A protein surface that mixes nonpolar side chains with amides, carboxylates and open backbone poses a double problem: a binder must cover the greasy parts while leaving the polar groups either water or a hydrogen-bonding partner. The site here, a helix and the loop that follows it, is such a surface. It belongs to an EthD domain-containing protein from Actinomycetota, and the sequence shown may be one domain of that protein.

Target sequence: MADRLMLVFTNPIQGQDEAFNDWYDTRHVVDVLNVPGVVAVQRYDLAPMTLPDGDAAPAELPPPAHRYLAVYELADDPDSVMNEFLSRAADGRLPLSETLDLTSISMTTWSARGERTTVT

The starting design is an 89-residue minibinder: DEDEEELILEAAEFILEIAEETDEEVSFEEAIELARRIVRYFRKNGIDLEKFLDFLKNNSKDTKKYYLKFIFYFVFNSDFGFDFRKALQ

Co-folded model of the target and the binder:
């Protein structure tokens, strides 16, 4: 796993999941992987989580804000990768789909904190 | 400089076009202020504004609006949503 990640949380426009995922899977992933410094991607669907219930439930969790996540592994400075992504989007080399709801996107970059911890 | 002023005017024209099509009240001076901030962001980050404006010029009104909203996220550090009032603050 790379030390740096870009996490992109998204929603499609209501009712357009099929077209959104088709564009994302067949076109967008490839276009983003062509950005220098992007070395891998994994998409995730929101997974349902059943919390313990009962009269004394400790606290309400806010509902999830996003149905889809893309995790990009970066091998270069996140600012450089982001700027090149924007440049390609801005000049049409990285076409966006209007099925992507722009009002709820979250795009953030992350650095590993310490070393990876595993079970052995 | 004069090349930058031409780009500011061109970007402001797109902003006014979109505002008119969505029945939003945006003055010329407000559109200029938004355009200056976009130009500054593109120049600071080495992104070719002239190519962006040419791209918008060759696309439908809906596509122009979509891409302006996308760029606003990064320039104005706002939630993804085009909000002339919030951006001008």
């Amino acid at each position: 796993m790379a030390d740096r990640l870009m996490l992109v949380f998204t929603n499609p426009i209501q009712g357009q999941d099929e077209a959104f995922n088709d564009w994302y899977d067949t076109r967008h992933v490839v276009d983003v992987l062509n950005v220098p410094g992007v070395v891998a991607v994994q998409r995730y669907d929101l997974a349902p989580m059943t919390l313990p219930d009962g009269d004394a439930a400790p606290a309400e969790l806010p509902p999830p804000a996003h149905r889809y996540l893309a995790v990009y592994e970066l091998a270069d400075d996140p600012d450089s990768v982001m700027n090149e992504f924007l440049s390609r989007a801005a000049d049409g080399r990285l076409p966006l789909s209007e099925t992507l709801d722009l009002t709820s996107i979250s795009m953030t970059t992350w650095s590993a904190r310490g070393e990876r911890t595993t079970v052995t | 400089d004069e090349d930058e002023e031409e780009l500011i005017l061109e970007a402001a024209e797109f902003i006014l076009e979109i505002a008119e099509e969505t029945d939003e009240e945006v003055s010329f001076e407000e559109a200029i202020e938004l355009a200056r901030r976009i130009v500054r962001y593109f120049r600071k980050n080495g992104i070719d504004l002239e190519k962006f404006l040419d791209f918008l010029k060759n696309n439908s009104k809906d596509t122009k609006k979509y891409y302006l909203k996308f760029i606003f996220y990064f320039v104005f550090n706002s939630d993804f949503g085009f909000d002339f009032r919030k951006a001008l603050q």

All structures and binding outcomes here are computational estimates, and none has been measured.

At the start, the binder's second and third helices and the loop between them lie against the target's helix, from N83 to D91. Its fourth helix presents Y66, Y67, F70 and F74 to a stretch that includes the target's M82, F85, L86, L96 and L102. Each mutant is compared with the parent sequence, meaning the best design so far. Replacements are always in the binder.

## Mutant 1: N45S

With N45S, in the second helix, computed binding goes down. The binder's N45 rests against the target's N83, whereas serine only grazes it. The shorter side chain probably lacks the reach to cover this polar edge of the site, and the starting design remains the parent.

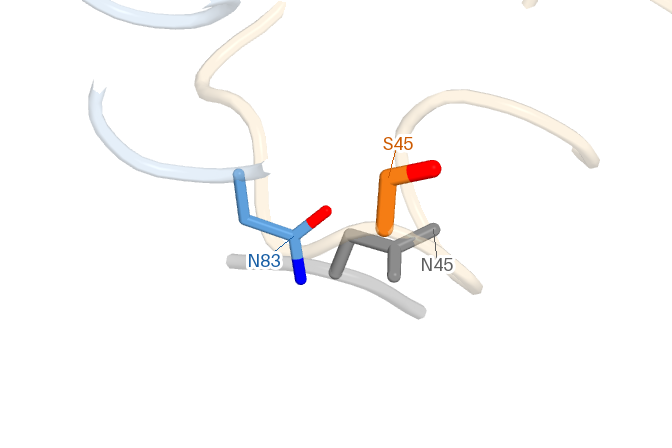
N45S beside the target's N83, with the old side chain in gray, the new one in orange and target residues in blue. Throughout, dashed lines are the polar contacts of just the one model drawn; the discussion ignores those that don't recur across predictions.

## Mutant 2: Y73N

Y73N, in the fourth helix, comes out ahead in the prediction. The tyrosine only brushes the target's I105 and M107, and asparagine keeps just a faint contact with M107. The binder also settles differently. Its Y41 leaves the target's L86 to hydrogen-bond with N83, its I47 trades S87 for N83, and its F55 loses D91. The gain may stem from this repositioning, since the asparagine itself does little at the interface. Y73N is carried forward.

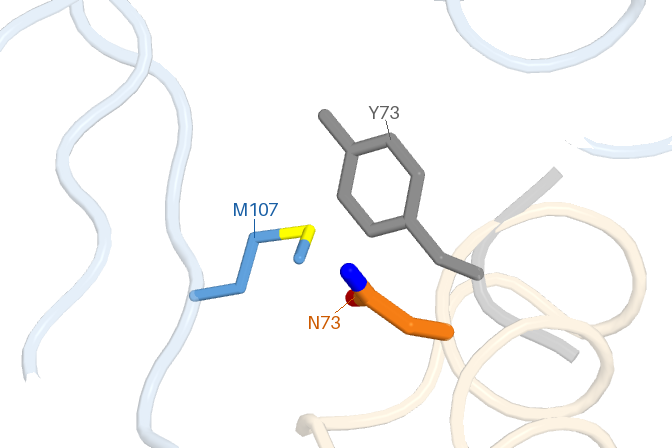
Y73N near the target's M107, with the old binder overlaid on the new pose.

## Mutant 3: F55M

Computed binding goes up with F55M, in the third helix. Phenylalanine covers the target's A89 and A90, while methionine lies against A89 only. The binder's I47 regains the target's S87, but its K51 loses D91 and its F80 loses I105 and M107. These contacts do not readily explain the gain, although a flexible nonpolar chain may fit the small alanines more comfortably than a rigid ring. M55 joins the parent sequence.

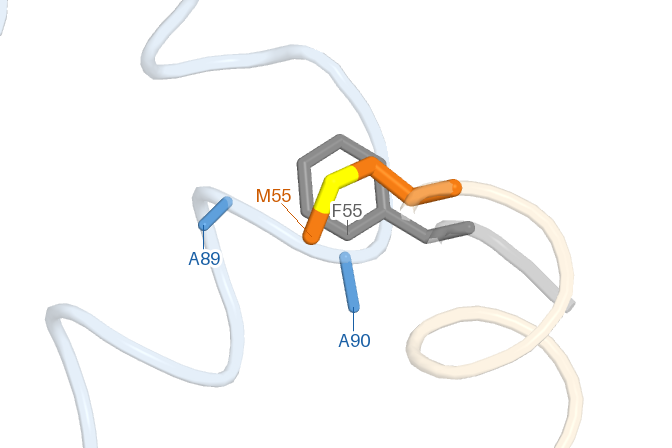
F55M with the target's A89 and A90.

## Mutant 4: Y41F and N45S

Together, Y41F and N45S come out far behind in the prediction. In the parent, both second-helix residues touch the target's N83 and hydrogen-bond to it. The mutant cannot be placed reliably on the target, so its contacts are unknown. Removing the tyrosine hydroxyl and shortening the asparagine plausibly strips N83 of its polar partners, but the loss cannot be divided between the replacements. Neither is kept.

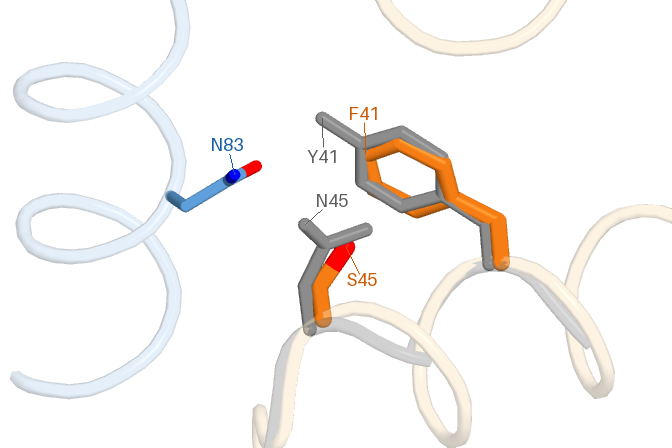
Y41F and N45S near the target's N83, overlaid on the parent's pose.

## Mutant 5: F42M

F42M, also in the second helix, sends computed binding sharply down. The phenylalanine makes only glancing contact with the target's L86, yet with methionine no dependable binding arrangement emerges. So slight a contact hardly accounts for the loss. The ring may instead brace the binder's own helices, and it stays.

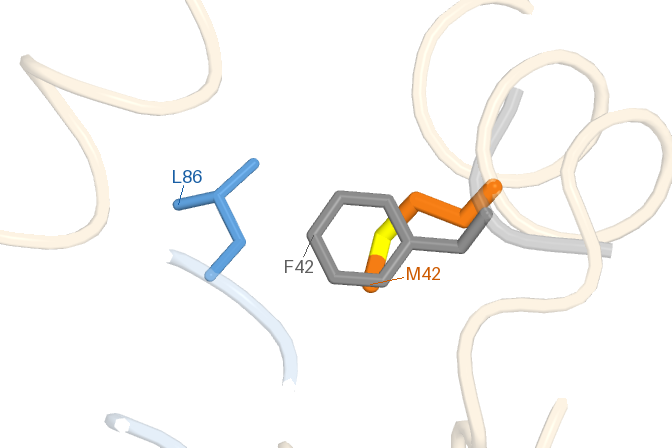
F42M near the target's L86, overlaid on the parent's pose.

## Mutant 6: M55N

The M55N mutant falls far behind in the prediction. Methionine sits against the target's A89, while the asparagine mutant has no trustworthy modelled position. An alanine methyl group offers an amide nothing to hydrogen-bond with, so a shorter, polar residue is probably a poor match here. The parent keeps M55.

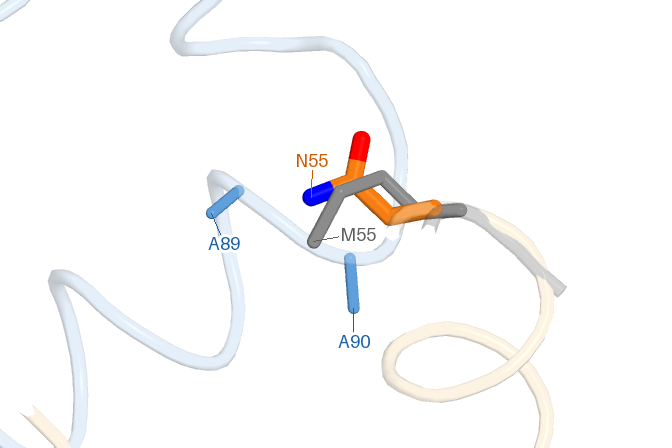
M55N with the target's A89 and A90, overlaid on the parent's pose.

## Mutant 7: F14I

Computed binding drops steeply with F14I, in the first helix. Neither side chain makes lasting contact with the target, but the binder moves. Its Y41 and I47 lose the target's N83, while its K51 gains D91 and its Y66 gains S97, including a backbone hydrogen bond. The effect is presumably indirect, with a smaller, branched residue altering the fold that supports the binding face. F14 is retained.

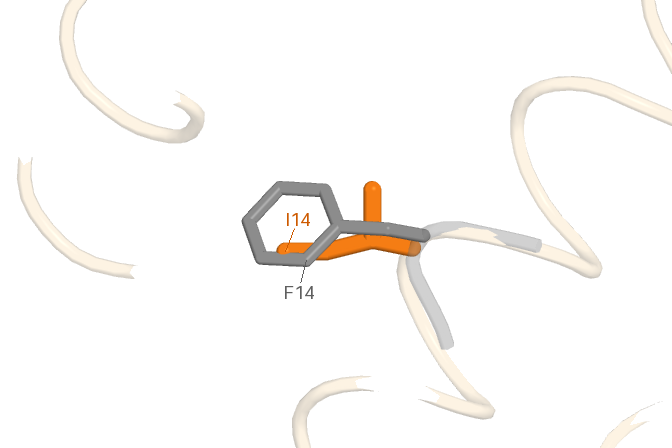
F14I, with the old binder overlaid on the new pose and no target residue near enough to draw.

## Mutant 8: I32L

I32L, in the second helix, leaves computed binding about level. Both isomers stay clear of the target, and the only new contact is between the binder's F42 and the target's L86. A swap that preserves size and nonpolar character seems to be tolerated here, but it brings no advantage and is not adopted.

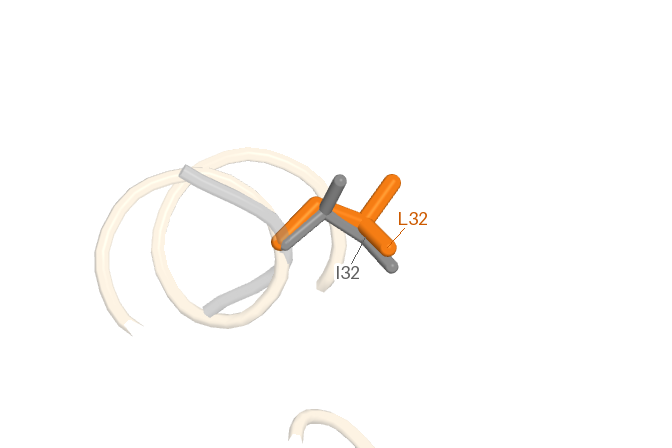
I32L, with no target residue near enough to draw.

## Mutant 9: K69L and I71F

The pair K69L and I71F, both in the fourth helix, comes out ahead in the prediction. Position 69 exchanges a light touch on the target's T103 for one on L102. Isoleucine at 71 has no consistent target contact, whereas phenylalanine reaches L86, A89 and A90, a nonpolar patch well suited to an aromatic face.

The binder also repositions. Its K51 meets the target's D91, its M55 meets A90 and its T63 hydrogen-bonds to E98, while Y41 and I47 give up N83. The new ring is an appealing explanation, but neither replacement is tested alone, so the credit belongs to the pair. Both enter the parent sequence.

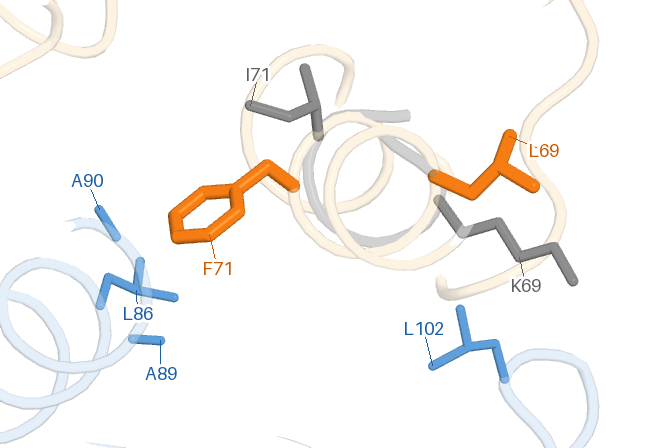
K69L and I71F with the target's L86, A89, A90 and L102, the old binder overlaid on the new pose.

## Mutant 10: F70W

With F70W, in the fourth helix, computed binding goes down by a wide margin. Phenylalanine nestles among the target's F85, L86, L96 and L102. Tryptophan loses L86 and reaches I105 instead, while the binder's Y41 picks up L86 and its I47 picks up S87. The larger indole probably fits this nonpolar cluster less well, despite the added contacts. F70 stays.

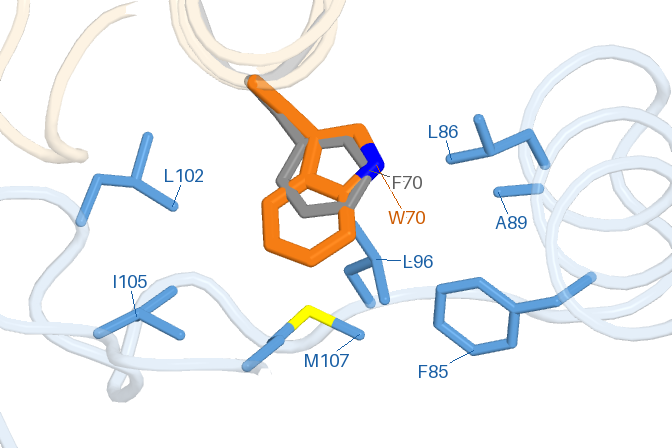
F70W among the target's F85, L86, L96, L102 and I105.

## Mutant 11: N45S

Tried on the current parent, N45S again comes out behind in the prediction. As before, asparagine lies against the target's N83 and serine scarcely reaches it. The same result in a different background strengthens the inference that side-chain length matters at this spot, and N45 is kept.

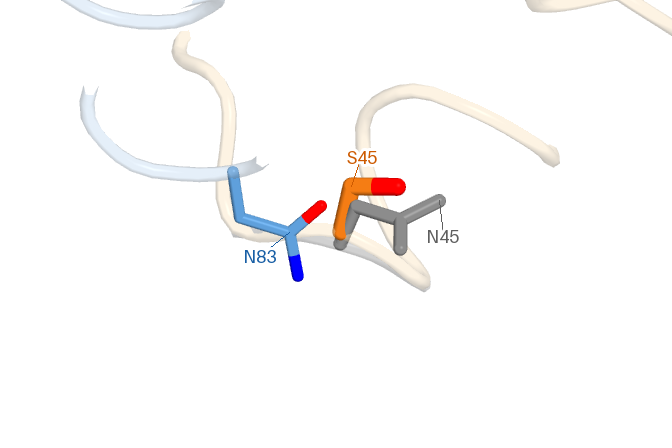
N45S beside the target's N83.

## Mutant 12: Y66T

Y66T, in the fourth helix, lowers computed binding greatly. Tyrosine lies along the target's L96, S97, E98 and L102, and hydrogen-bonds to the backbone of S97 and L100. Threonine retains only L102. The binder's S60 gains a hydrogen bond to the target's E98 and its F70 reaches M107, but its I47 loses L86. Threonine has a hydroxyl too, yet apparently cannot carry it far enough to meet the loop's backbone. The parent is unchanged.

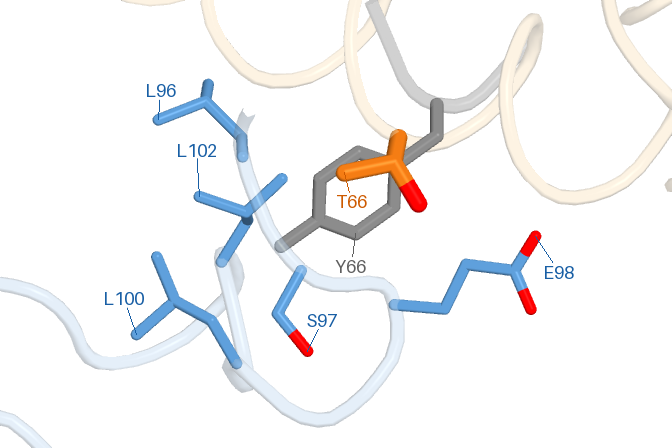
Y66T with the target's L96, S97, E98, L100 and L102.

## Mutant 13: I47L

I47L, in the loop after the second helix, puts the design far behind in the prediction. Isoleucine contacts the target's L86, whereas leucine contacts S87 instead. The isomers differ in where they branch, and that seems enough to trade a nonpolar partner for a polar one. I47 remains.

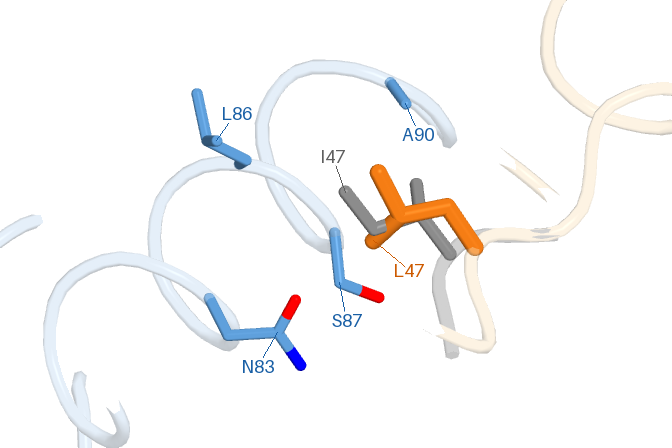
I47L with the target's N83, L86, S87 and A90.

## Mutant 14: Y66V

Computed binding goes down with Y66V, though less than with threonine. Valine still touches the target's L96, S97 and E98, but loses L102 and the backbone hydrogen bonds. The binder's D62 comes close to the like-charged E98, its I47 loses L86, and its F80 gains M107. Valine's broader contact with the loop may soften the loss, but neither small residue reproduces tyrosine's ring and distant hydroxyl. Y66 is retained.

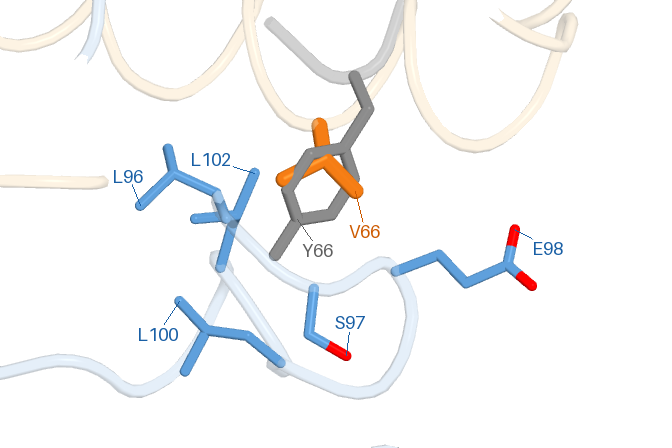
Y66V with the target's L96, S97, E98, L100 and L102.

## Mutant 15: F70I and F74L

Combining F70I with F74L drives computed binding far down. In the parent, F70 occupies the cluster formed by the target's F85, L86, L96 and L102, and F74, a helical turn away, covers M82 and L86. The mutant yields no credible placement. Smaller aliphatic side chains may leave this surface underfilled, although either replacement or both could be responsible. Both rings stay.

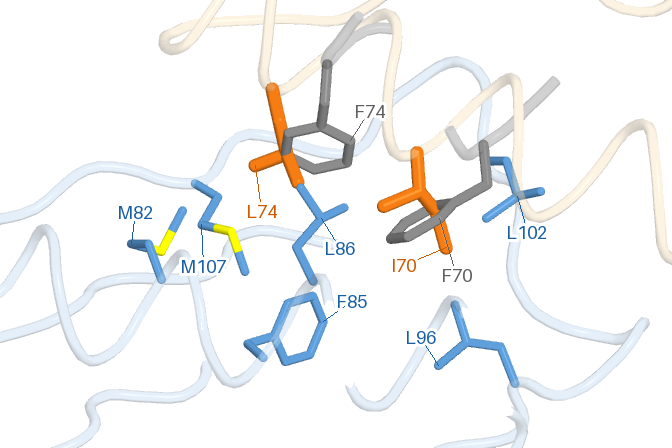
F70I and F74L with the target's M82, F85, L86, L96 and L102.

## Mutant 16: M55A

M55A comes out far behind in the prediction. Methionine now rests on the target's A90, which alanine can only skim. Since alanine is itself nonpolar, the result suggests that this position needs reach as well as nonpolar character, a reading that also fits the asparagine mutant. M55 is kept.

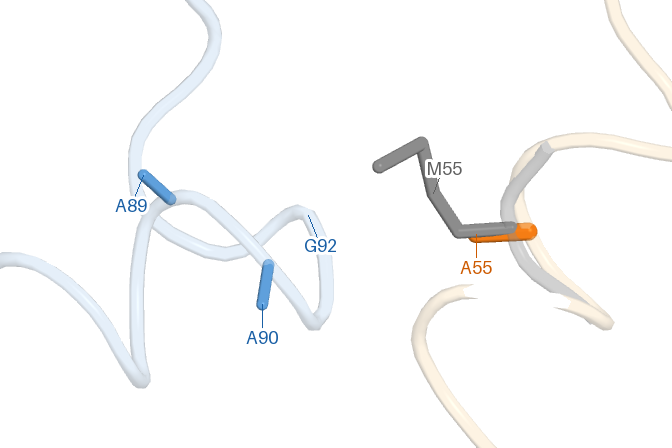
M55A with the target's A89, A90 and G92.

## Mutant 17: I47Q

Computed binding falls heavily with I47Q. Isoleucine sits against the target's L86, and the glutamine mutant cannot be positioned with any certainty. An amide is a poor partner for a leucine side chain. Taken with I47L, this suggests that both shape and nonpolar character count here, and the replacement is dropped.

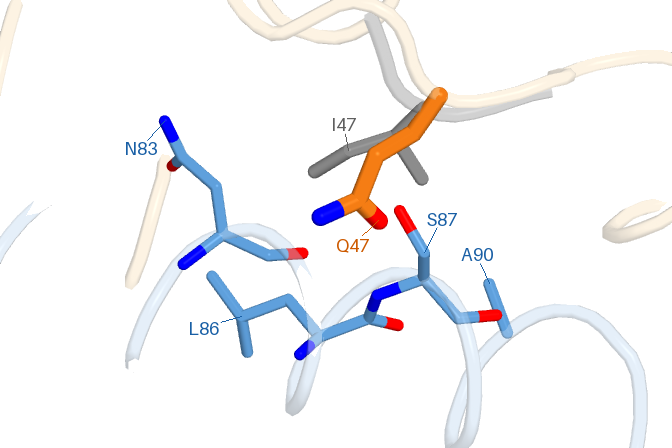
I47Q with the target's N83, L86, S87 and A90, overlaid on the parent's pose.

## What the site asks of a binder

The best design is mutant 9, which carries F55M, K69L, I71F and Y73N. It comes out far ahead of the starting design in the prediction, and its interface is modelled with confidence.

Final sequence: DEDEEELILEAAEFILEIAEETDEEVSFEEAIELARRIVRYFRKNGIDLEKFLDMLKNNSKDTKKYYLLFFFNFVFNSDFGFDFRKALQ

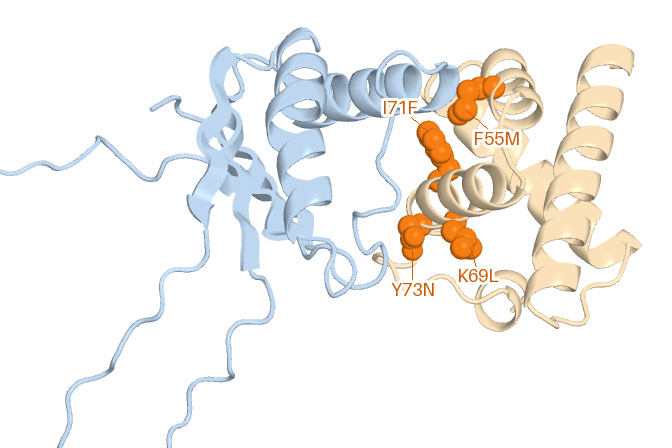
The whole final complex, with the target in pale blue, the binder in pale orange and the side chains that differ from the start as orange spheres.

The predictions favor a closely fitted nonpolar center around the target's L86, formed by the binder's I47, F70, F71 and F74. Position 47 does best with isoleucine, and position 70 with phenylalanine, whose ring also meets the target's F85, L96 and L102. Over the target's A89 and A90, the favored design places F71, introduced together with L69, alongside F52 and a long, flexible, nonpolar M55.

Around that center, the predictions favor polar groups with enough reach. The binder's Y66 covers the target's loop and hydrogen-bonds to the backbone of S97 and L100, while N45 meets the target's N83. The binder's Y67 and T63 add modelled hydrogen bonds to the L96 backbone and to E98, though neither is varied. At the margin, position 73 does better with asparagine than with tyrosine.

The changes to avoid, by these predictions, are shortening the side chains at 45, 55 or 66, placing amides at 47 or 55, swapping I47 for leucine, enlarging F70, and shrinking F70 and F74 together. The predictions also favor keeping the rings of F14 and F42, which have little or no contact with the target but may hold the binding face in shape.